Target, a YwbE family protein: MSLEARAGTEPKRSGTEAEAIGSRRSMDGKNRKDIKPGMKVEIILKRDQKTGKLTEGVVKEILTNSSFHPHGIKVRLADGQVGRVARIVG

Starting binder, a 117-residue nanobody (VHH): QVQLQESGGGLVQPGGSLRLSCAASGSISDDDEVGWYRQAPGKQREPVAISYDPDNTFYAEPVKGRFTISRDNAQNKVYLQMNSLKPEDTAVYYCWLEKERTHTESWGQGTQVTVSS

Modelled complex:
């Protein structure tokens, strides 16, 4: 059987728990290191802050300089829209 | 480089009110974002009230209906009116500004608010 013998050699066959934990942490959009140009994200535009409406797009530029932002990392999408990441898609 | 200085913090009884003021060393345009964050001992700094522009304002759920942010761009000031204060509002409150054109953040030094009988 697979997991006990080969856990260290092939990260592709990650354990379900490890993938879930990594996905939850990387999905909230508050850590700059988890966001890169080309990723698909959902952001909240300035005008949507009251409603929380999500706008989907592809990251073009990361605008927040700090490694962590309590309100979400600010990005510019490929279509030019700007907002704070609420969720990383994928 | 915009510098921010808070004032108006202090000790107040539960149910009391305080008005925080923040003076900016440079201009605040209508599309600049201004706001207040707070940090209680042992906790992460969290947003309290953010004015994204004069027509778009965010309030954290625990403060809705009790706190009001306002801005006076002509005097380069930002205010936070805090009513019906509770012990859980005890924190250091930080003024925050982000220039919309450059997305450059500025933080104040913080002012202590203590709500205690």
């Amino acid at each position: 059987m697979s997991l006990e013998a080969r856990a260290g050699t092939e990260p592709k066959r990650s354990g379900t728990e490890a993938e879930a934990i990594g996905s939850r942490r990387s999905m909230d959009g508050k850590n700059r290191k988890d966001i890169k140009p080309g990723m698909k994200v959902e952001i909240i535009l300035k005008r949507d802050q009251k409603t929380g409406k999500l706008t989907e797009g592809v990251v073009k530029e990361i605008l927040t300089n700090s490694s962590f932002h309590p309100h979400g990392i600010k990005v510019r999408l490929a279509d030019g829209q700007v907002g704070r990441v609420a969720r990383i898609v994928g | 480089q915009v510098q921010l200085q808070e004032s108006g913090g202090g000790l107040v009884q539960p149910g009391g009110s305080l008005r925080l003021s923040c003076a900016a060393s440079g201009s605040i345009s209508d599309d600049d974002e201004v706001g207040w964050y707070r940090q209680a001992p042992g906790k992460q700094r969290e947003p309290v009230a953010i004015s994204y522009d004069p027509d778009n304002t965010f309030y954290a759920e625990p403060v809705k209906g009790r706190f009001t942010i306002s801005r006076d761009n002509a005097q380069n000031k930002v205010y936070l009116q805090m009513n019906s204060l509770k012990p859980e509002d005890t924190a250091v409150y930080y003024c925050w500004l982000e220039k919309e054109r450059t997305h450059t953040e500025s933080w104040g030094q913080g002012t202590q608010v203590t709500v205690s009988s």

The target site has a basic patch, made of K46 on a loop and K74 and R84 on strands, and a loop running from L63 to H71 that includes F68, H69 and P70. Target Q49, R76 and V82 border these features. The starting binder meets the basic patch with acidic residues from CDR1 and CDR3, and the loop with framework, CDR2 and CDR3 side chains. Numbering is sequential along each chain and follows no antibody scheme.

All structures here are computed, and every binding outcome is a prediction drawn from a modeled interface, not a measurement. Each design mutates the reference, the best design so far, which is initially the starting binder.

## Design 1

The predicted affinity conferred by F58→L + E100→L trails that of the reference. In the reference, CDR2's F58 rests against target H71, and CDR3's E100 forms salt bridges with target K46 and K74. The mutant has no reliable modeled placement. Losing either the ring or the charge could be responsible.

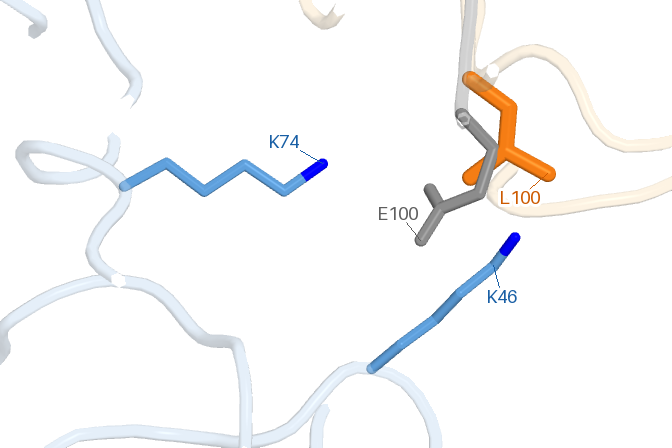
E100→L beside target K46 and K74, with the old side chain gray, the new one orange and target residues blue. Only one of the repeated predictions is pictured each time, with dashes for its possible hydrogen bonds; the text follows the consensus of the predictions, so the two can differ.

## Design 2

Where E98→K + H103→N is made in CDR3, predicted affinity falls sharply. E98 normally pairs with target K74 and R84, while H103 contacts target L63 and K74 and hydrogen-bonds to the latter. No dependable complex emerges. Lysine facing two positive residues is a likely liability, though the smaller asparagine may contribute.

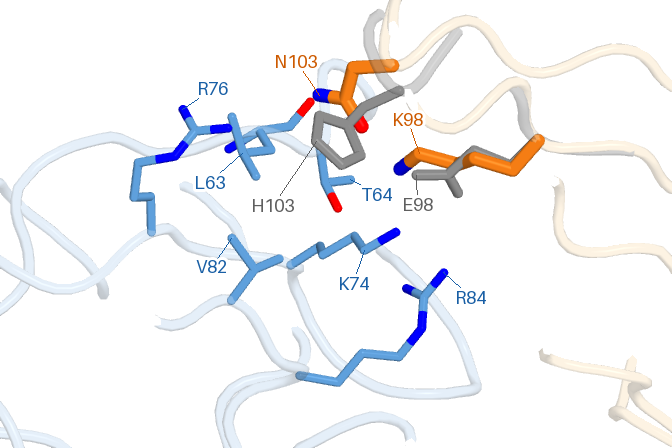
E98→K + H103→N overlaid on the reference pose, near target L63, K74 and R84.

## Design 3

Carrying T57→Q + E105→H, the binder is expected to attach less firmly. In CDR2, T57 only grazes target K50, and glutamine finds no lasting contact. In CDR3, histidine trades E105's hydrogen bond to target H69 for one to N65. Two salt bridges also disappear, binder E33 to target K74 and binder E100 to target K46, which may explain the decline.

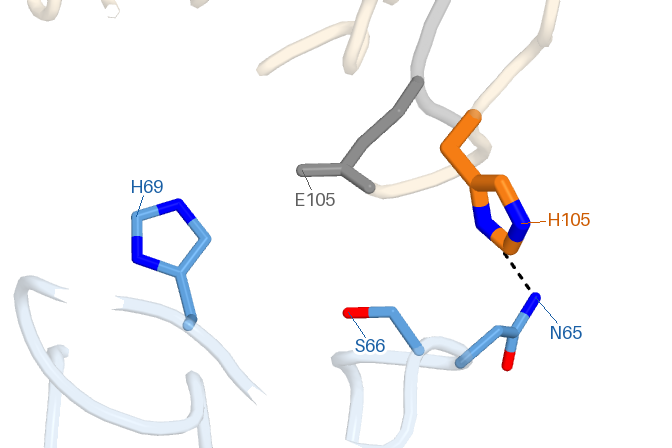
E105→H with target N65, S66 and H69.

## Design 4

The affinity predicted for D31→L + E33→G falls far short of the reference's. In CDR1, D31 makes a backbone hydrogen bond to target K46, and E33 bridges to target K46, K74 and R84. The mutant's position on the target is uncertain, plausibly because two acids are removed beside the basic patch.

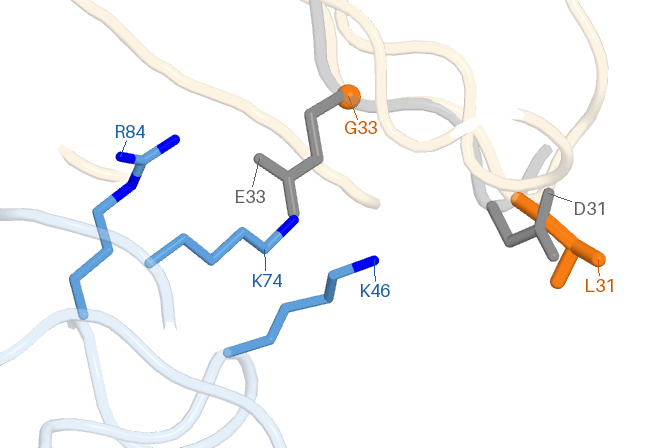
D31→L + E33→G overlaid on the reference pose, near target K46, K74 and R84.

## Design 5

With F58→Y + H103→D, modeled affinity slips. The ring at binder position 58 moves from target H71 to P70. Aspartate gains a salt bridge to target K74 but gives up histidine's packing on L63 and K74, and binder E33 loses its own bridge to K74. Another acid may simply compete for an already well-paired lysine.

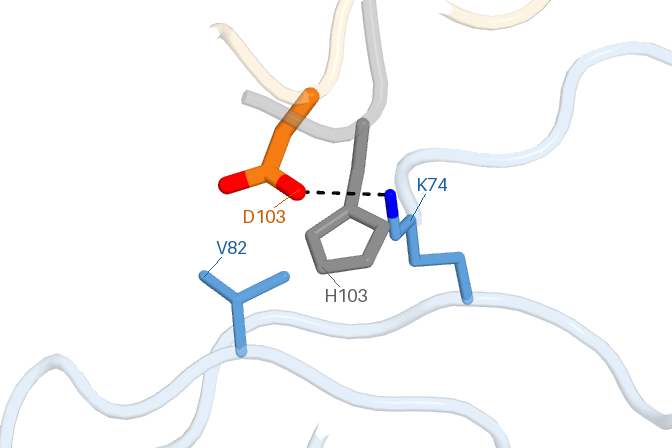
H103→D near target K74 and V82, with the old binder overlaid on the new pose.

## Design 6

Carrying D31→Y + Y52→R, the binder is predicted to attach about as firmly as the reference. Both positions lose their backbone hydrogen bonds to target K46. In CDR2, arginine keeps tyrosine's packing on target Q49 and H71, but loses the H71 hydrogen bond and approaches the like-charged R84.

Binder E33 also loses two salt bridges. New contacts may compensate: binder D32 pairs with target K46, and binder E33 and I50 reach target H69. The reference stays unchanged.

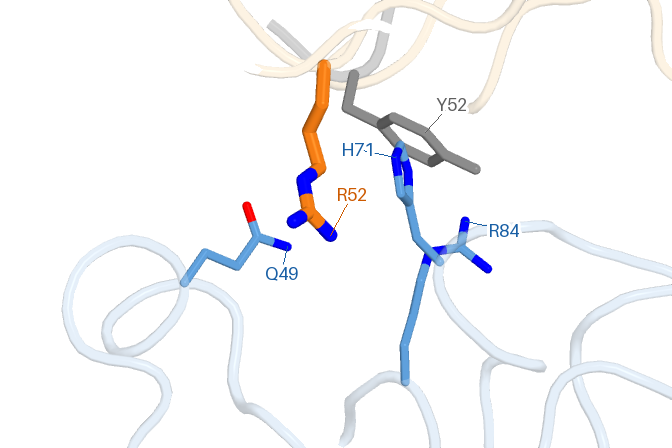
Y52→R near target Q49, H71 and R84, with the old binder overlaid on the new pose.

## Design 7

The computed affinity conferred by E33→Q + E98→Y lies far below that of the reference. Both glutamates pair with target K74 and R84, and E33 also with K46. Without them, no convincing binding arrangement is found. Neutral polar groups apparently cannot replace both charges at once.

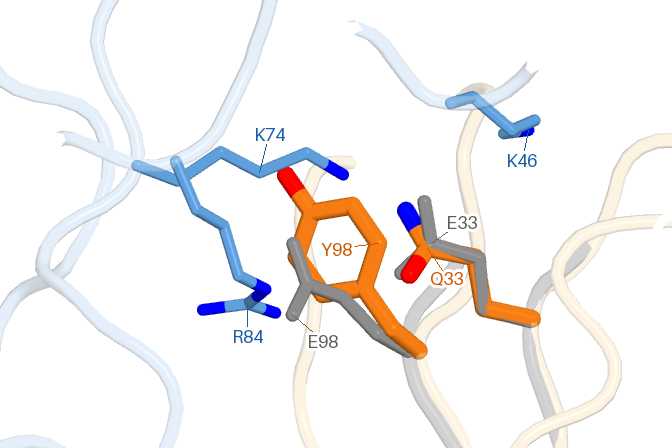
E33→Q + E98→Y overlaid on the reference pose, near target K46, K74 and R84.

## Design 8

Where I50→Y + N56→W is made, predicted affinity drops. Both original CDR2 residues make only glancing contact. The tyrosine now lies against target H69 and H71, and the tryptophan against target G8 and Q49. However, the binder shifts, breaking the bridges from its E33 to target K74 and its E100 to target K46. The added bulk may disturb the wider fit.

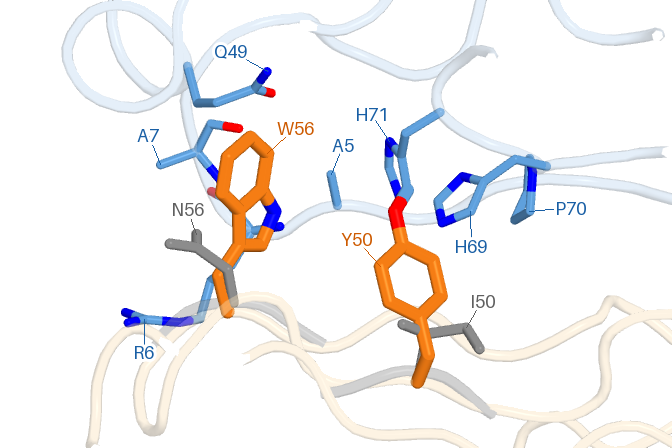
I50→Y + N56→W near target Q49, H69 and H71, with the old binder overlaid on the new pose.

## Design 9

Carrying F58→W + E98→D, the binder is expected to attach more firmly. Tryptophan sits on target P70, where phenylalanine touched H71, and the shorter aspartate keeps both bridges to target K74 and R84. Binder I50 gains packing on target H69 and P70, and binder E33 hydrogen-bonds to H69.

Three salt bridges vanish, from binder E33 to target K46 and K74 and from binder E100 to K46. A closer fit around the proline may outweigh them, though neither mutation can be credited alone. This design becomes the reference.

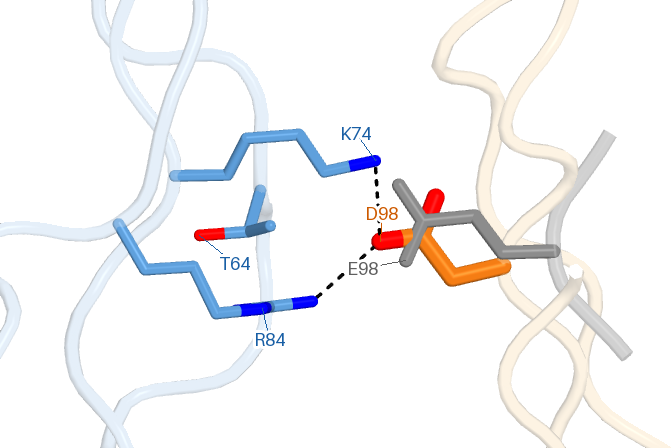
E98→D with target T64, K74 and R84.

## Design 10

The predicted affinity conferred by E33→D + W58→M trails the new reference's by a wide margin. Aspartate pairs with target K46 instead of holding H69 and R84, and methionine touches target H71 instead of P70. The binder shifts, its I50 leaving target H69 and P70 and its framework P47 leaving target F68. Reach and ring area may both matter here.

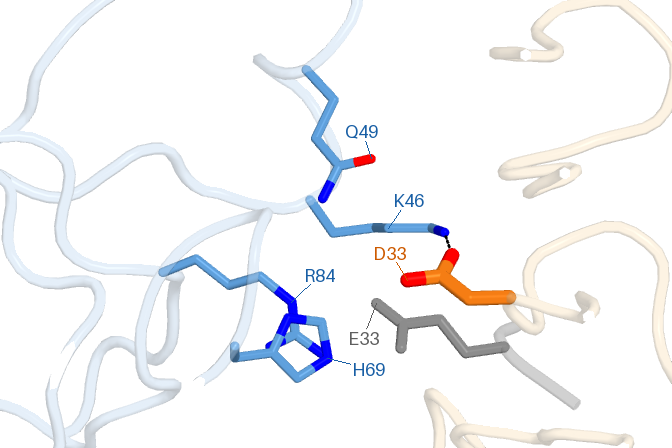
E33→D with target K46, H69 and R84.

## Design 11

With D98→E + E105→L, modeled affinity drops steeply. In the current reference, D98 bridges to target K74 and R84, while E105 contacts target T64 and hydrogen-bonds to N65 and S66. The mutant cannot be placed reliably. Leucine cannot make those hydrogen bonds, but glutamate's extra length at 98 could also disturb this arrangement.

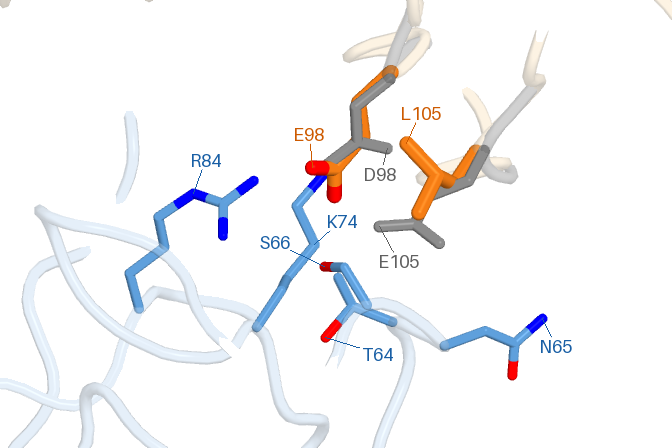
D98→E + E105→L overlaid on the reference pose, near target N65, S66, K74 and R84.

## Design 12

Carrying E33→Y + N56→Q, the binder is predicted to hold less firmly. Tyrosine lies against target K46 and R84 and hydrogen-bonds to R84, but glutamate's salt bridge and its bond to target H69 are gone. Glutamine adds contact with target K50, while binder E105 loosens from target T64 and S66. The new packing seems insufficient to offset these losses.

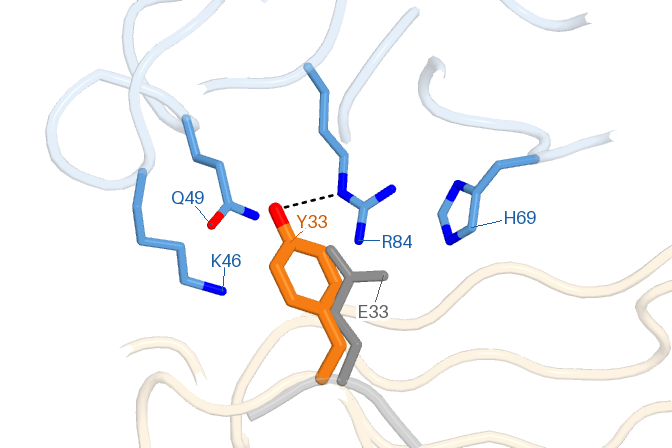
E33→Y with target K46, H69 and R84.

## Design 13

The affinity computed for W58→F + H103→F is far below the reference's. F58 still rests on target P70, and F103 keeps histidine's contacts with target L63 and V82, but loses its packing and hydrogen bond with K74. That missing polar link and the smaller ring at 58 are plausible causes, although the modest contact changes hardly explain so large a drop.

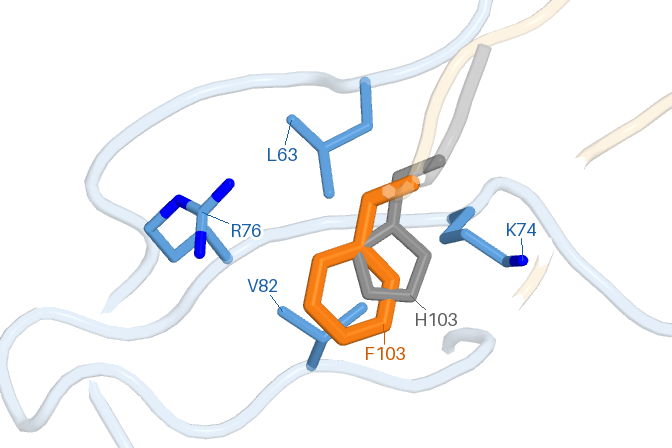
H103→F with target L63, K74 and V82.

## Design 14

Where D31→E + D98→G is made, predicted affinity declines. E31 preserves the backbone hydrogen bond to target K46. Glycine gives up the bridges to target K74 and R84, and binder E105 loses contacts with target T64 and S66. The missing acid at 98 is the likelier cause.

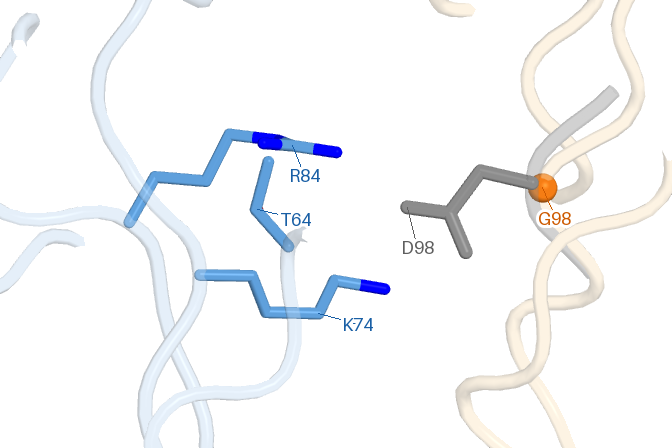
D98→G with target T64, K74 and R84.

## Design 15

Carrying Y52→L + T104→Y, the binder is expected to attach more firmly. Leucine retains the backbone hydrogen bond to target K46 and packing on H71, while shedding tyrosine's contact with H69 and hydrogen bond to H71. Neither residue at CDR3 position 104 touches the target consistently. The contacts do not explain the gain. Both mutations carry forward into the new reference.

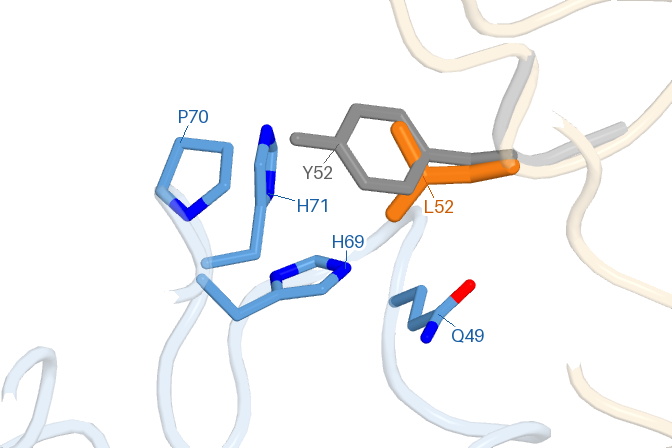
Y52→L with target Q49, H69 and H71.

## Design 16

The modeled affinity conferred by I50→R + L52→I falls well behind the reference's. Arginine leaves target H69 and P70 to hydrogen-bond with Q49 and H71, bringing its charge near R84. Isoleucine at 52 touches target K46 and Q49 but loses the backbone bond. The binder shifts, and its framework Y37 and P47 release target F68. Repulsion and lost loop packing probably both contribute.

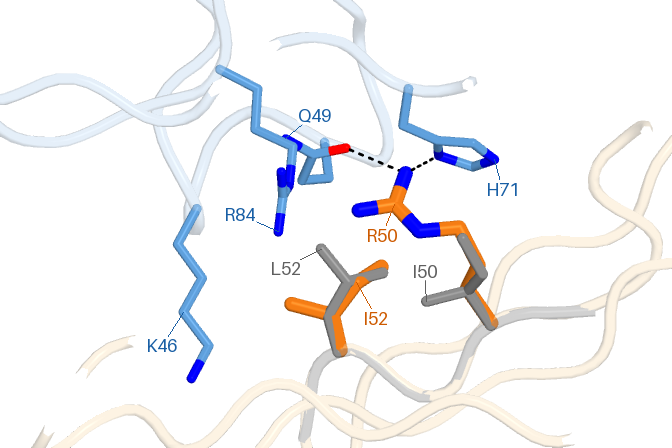
I50→R + L52→I near target K46, Q49, H71 and R84, with the old binder overlaid on the new pose.

## Design 17

With I50→L + E105→D, predicted affinity slips. Leucine keeps isoleucine's contacts with target H69 and P70. Aspartate engages only target N65, whereas glutamate spans T64 to S66, and binder Y37 loses its hydrogen bond to the target F68 backbone. The shorter reach at 105 may be the cost.

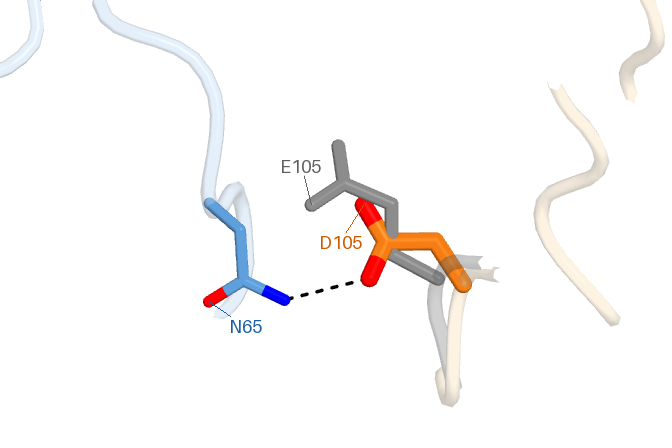
E105→D beside target N65, with the old binder overlaid on the new pose.

## Design 18

Carrying W96→L + E105→L, the binder is predicted to attach more firmly. In CDR3, L96 gives up tryptophan's contact with target H69, and L105 replaces glutamate's hydrogen bonds with packing on target T64 and N65. Framework W107 gains a hydrogen bond to N65, while binder Y37 loses its bond to target F68.

Leucine may fit this stretch without the cost of burying a charge. Yet E105→L also appears in design 11, so any benefit seems to depend on its companions. This design becomes the reference.

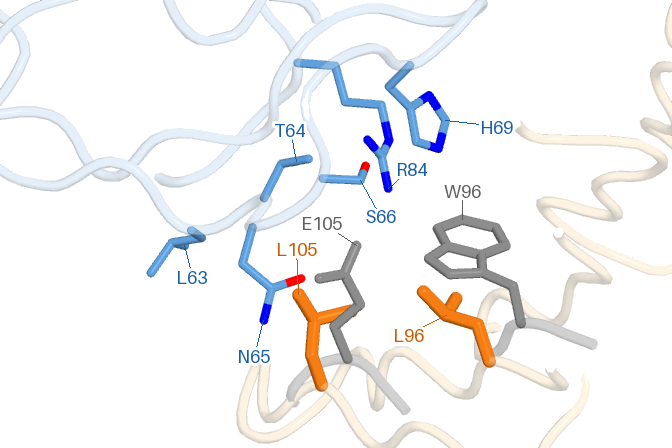
W96→L + E105→L with target T64, N65, S66 and H69.

## What the predictions favor

Design 18 is the best overall, with a confidently modeled interface and far stronger predicted binding than the starting binder. It carries Y52→L + F58→W + W96→L + E98→D + T104→Y + E105→L.

Final sequence: QVQLQESGGGLVQPGGSLRLSCAASGSISDDDEVGWYRQAPGKQREPVAISLDPDNTWYAEPVKGRFTISRDNAQNKVYLQMNSLKPEDTAVYYCLLDKERTHYLSWGQGTQVTVSS

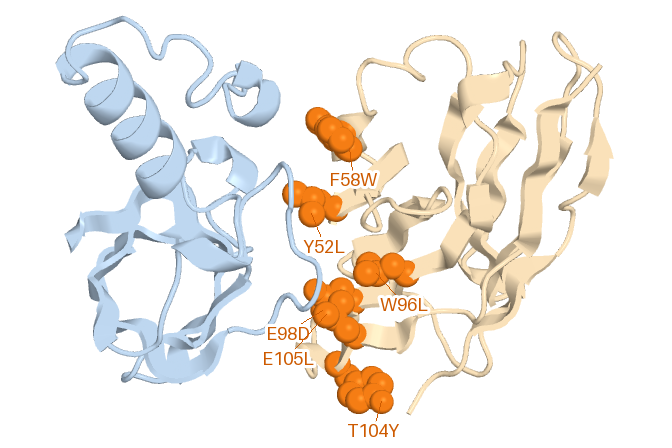
The whole final complex, with the target pale blue, the binder pale orange and side chains that differ from the start as orange spheres.

Because mutations come in pairs, preferences at single positions are inferences. At the basic patch, the predictions favor well-placed acids: binder E33 reaching target R84 and H69, D98 pairing with K74 and R84, and E100 meeting K74 and K46. Binder H103 suits the adjoining surface, resting on target L63 and V82 while hydrogen-bonding to K74.

Along the target loop, they favor mostly nonpolar packing: binder P47, I50, L52 and the broad ring of W58 cover target F68 to H71. Binder L105, alongside L96 and D98, covers target T64 and N65. Binder Q44 and W107 add hydrogen bonds to target S67 and N65, and the backbone at binder positions 31 and 52 holds target K46.

The predictions argue against removing the acids at binder positions 33, 98 and 100, shortening E33, placing a positive charge at 50 or 98, shrinking W58 or replacing H103. Extra bulk or additional salt bridges are no guarantee of better predicted binding, especially when they displace existing contacts.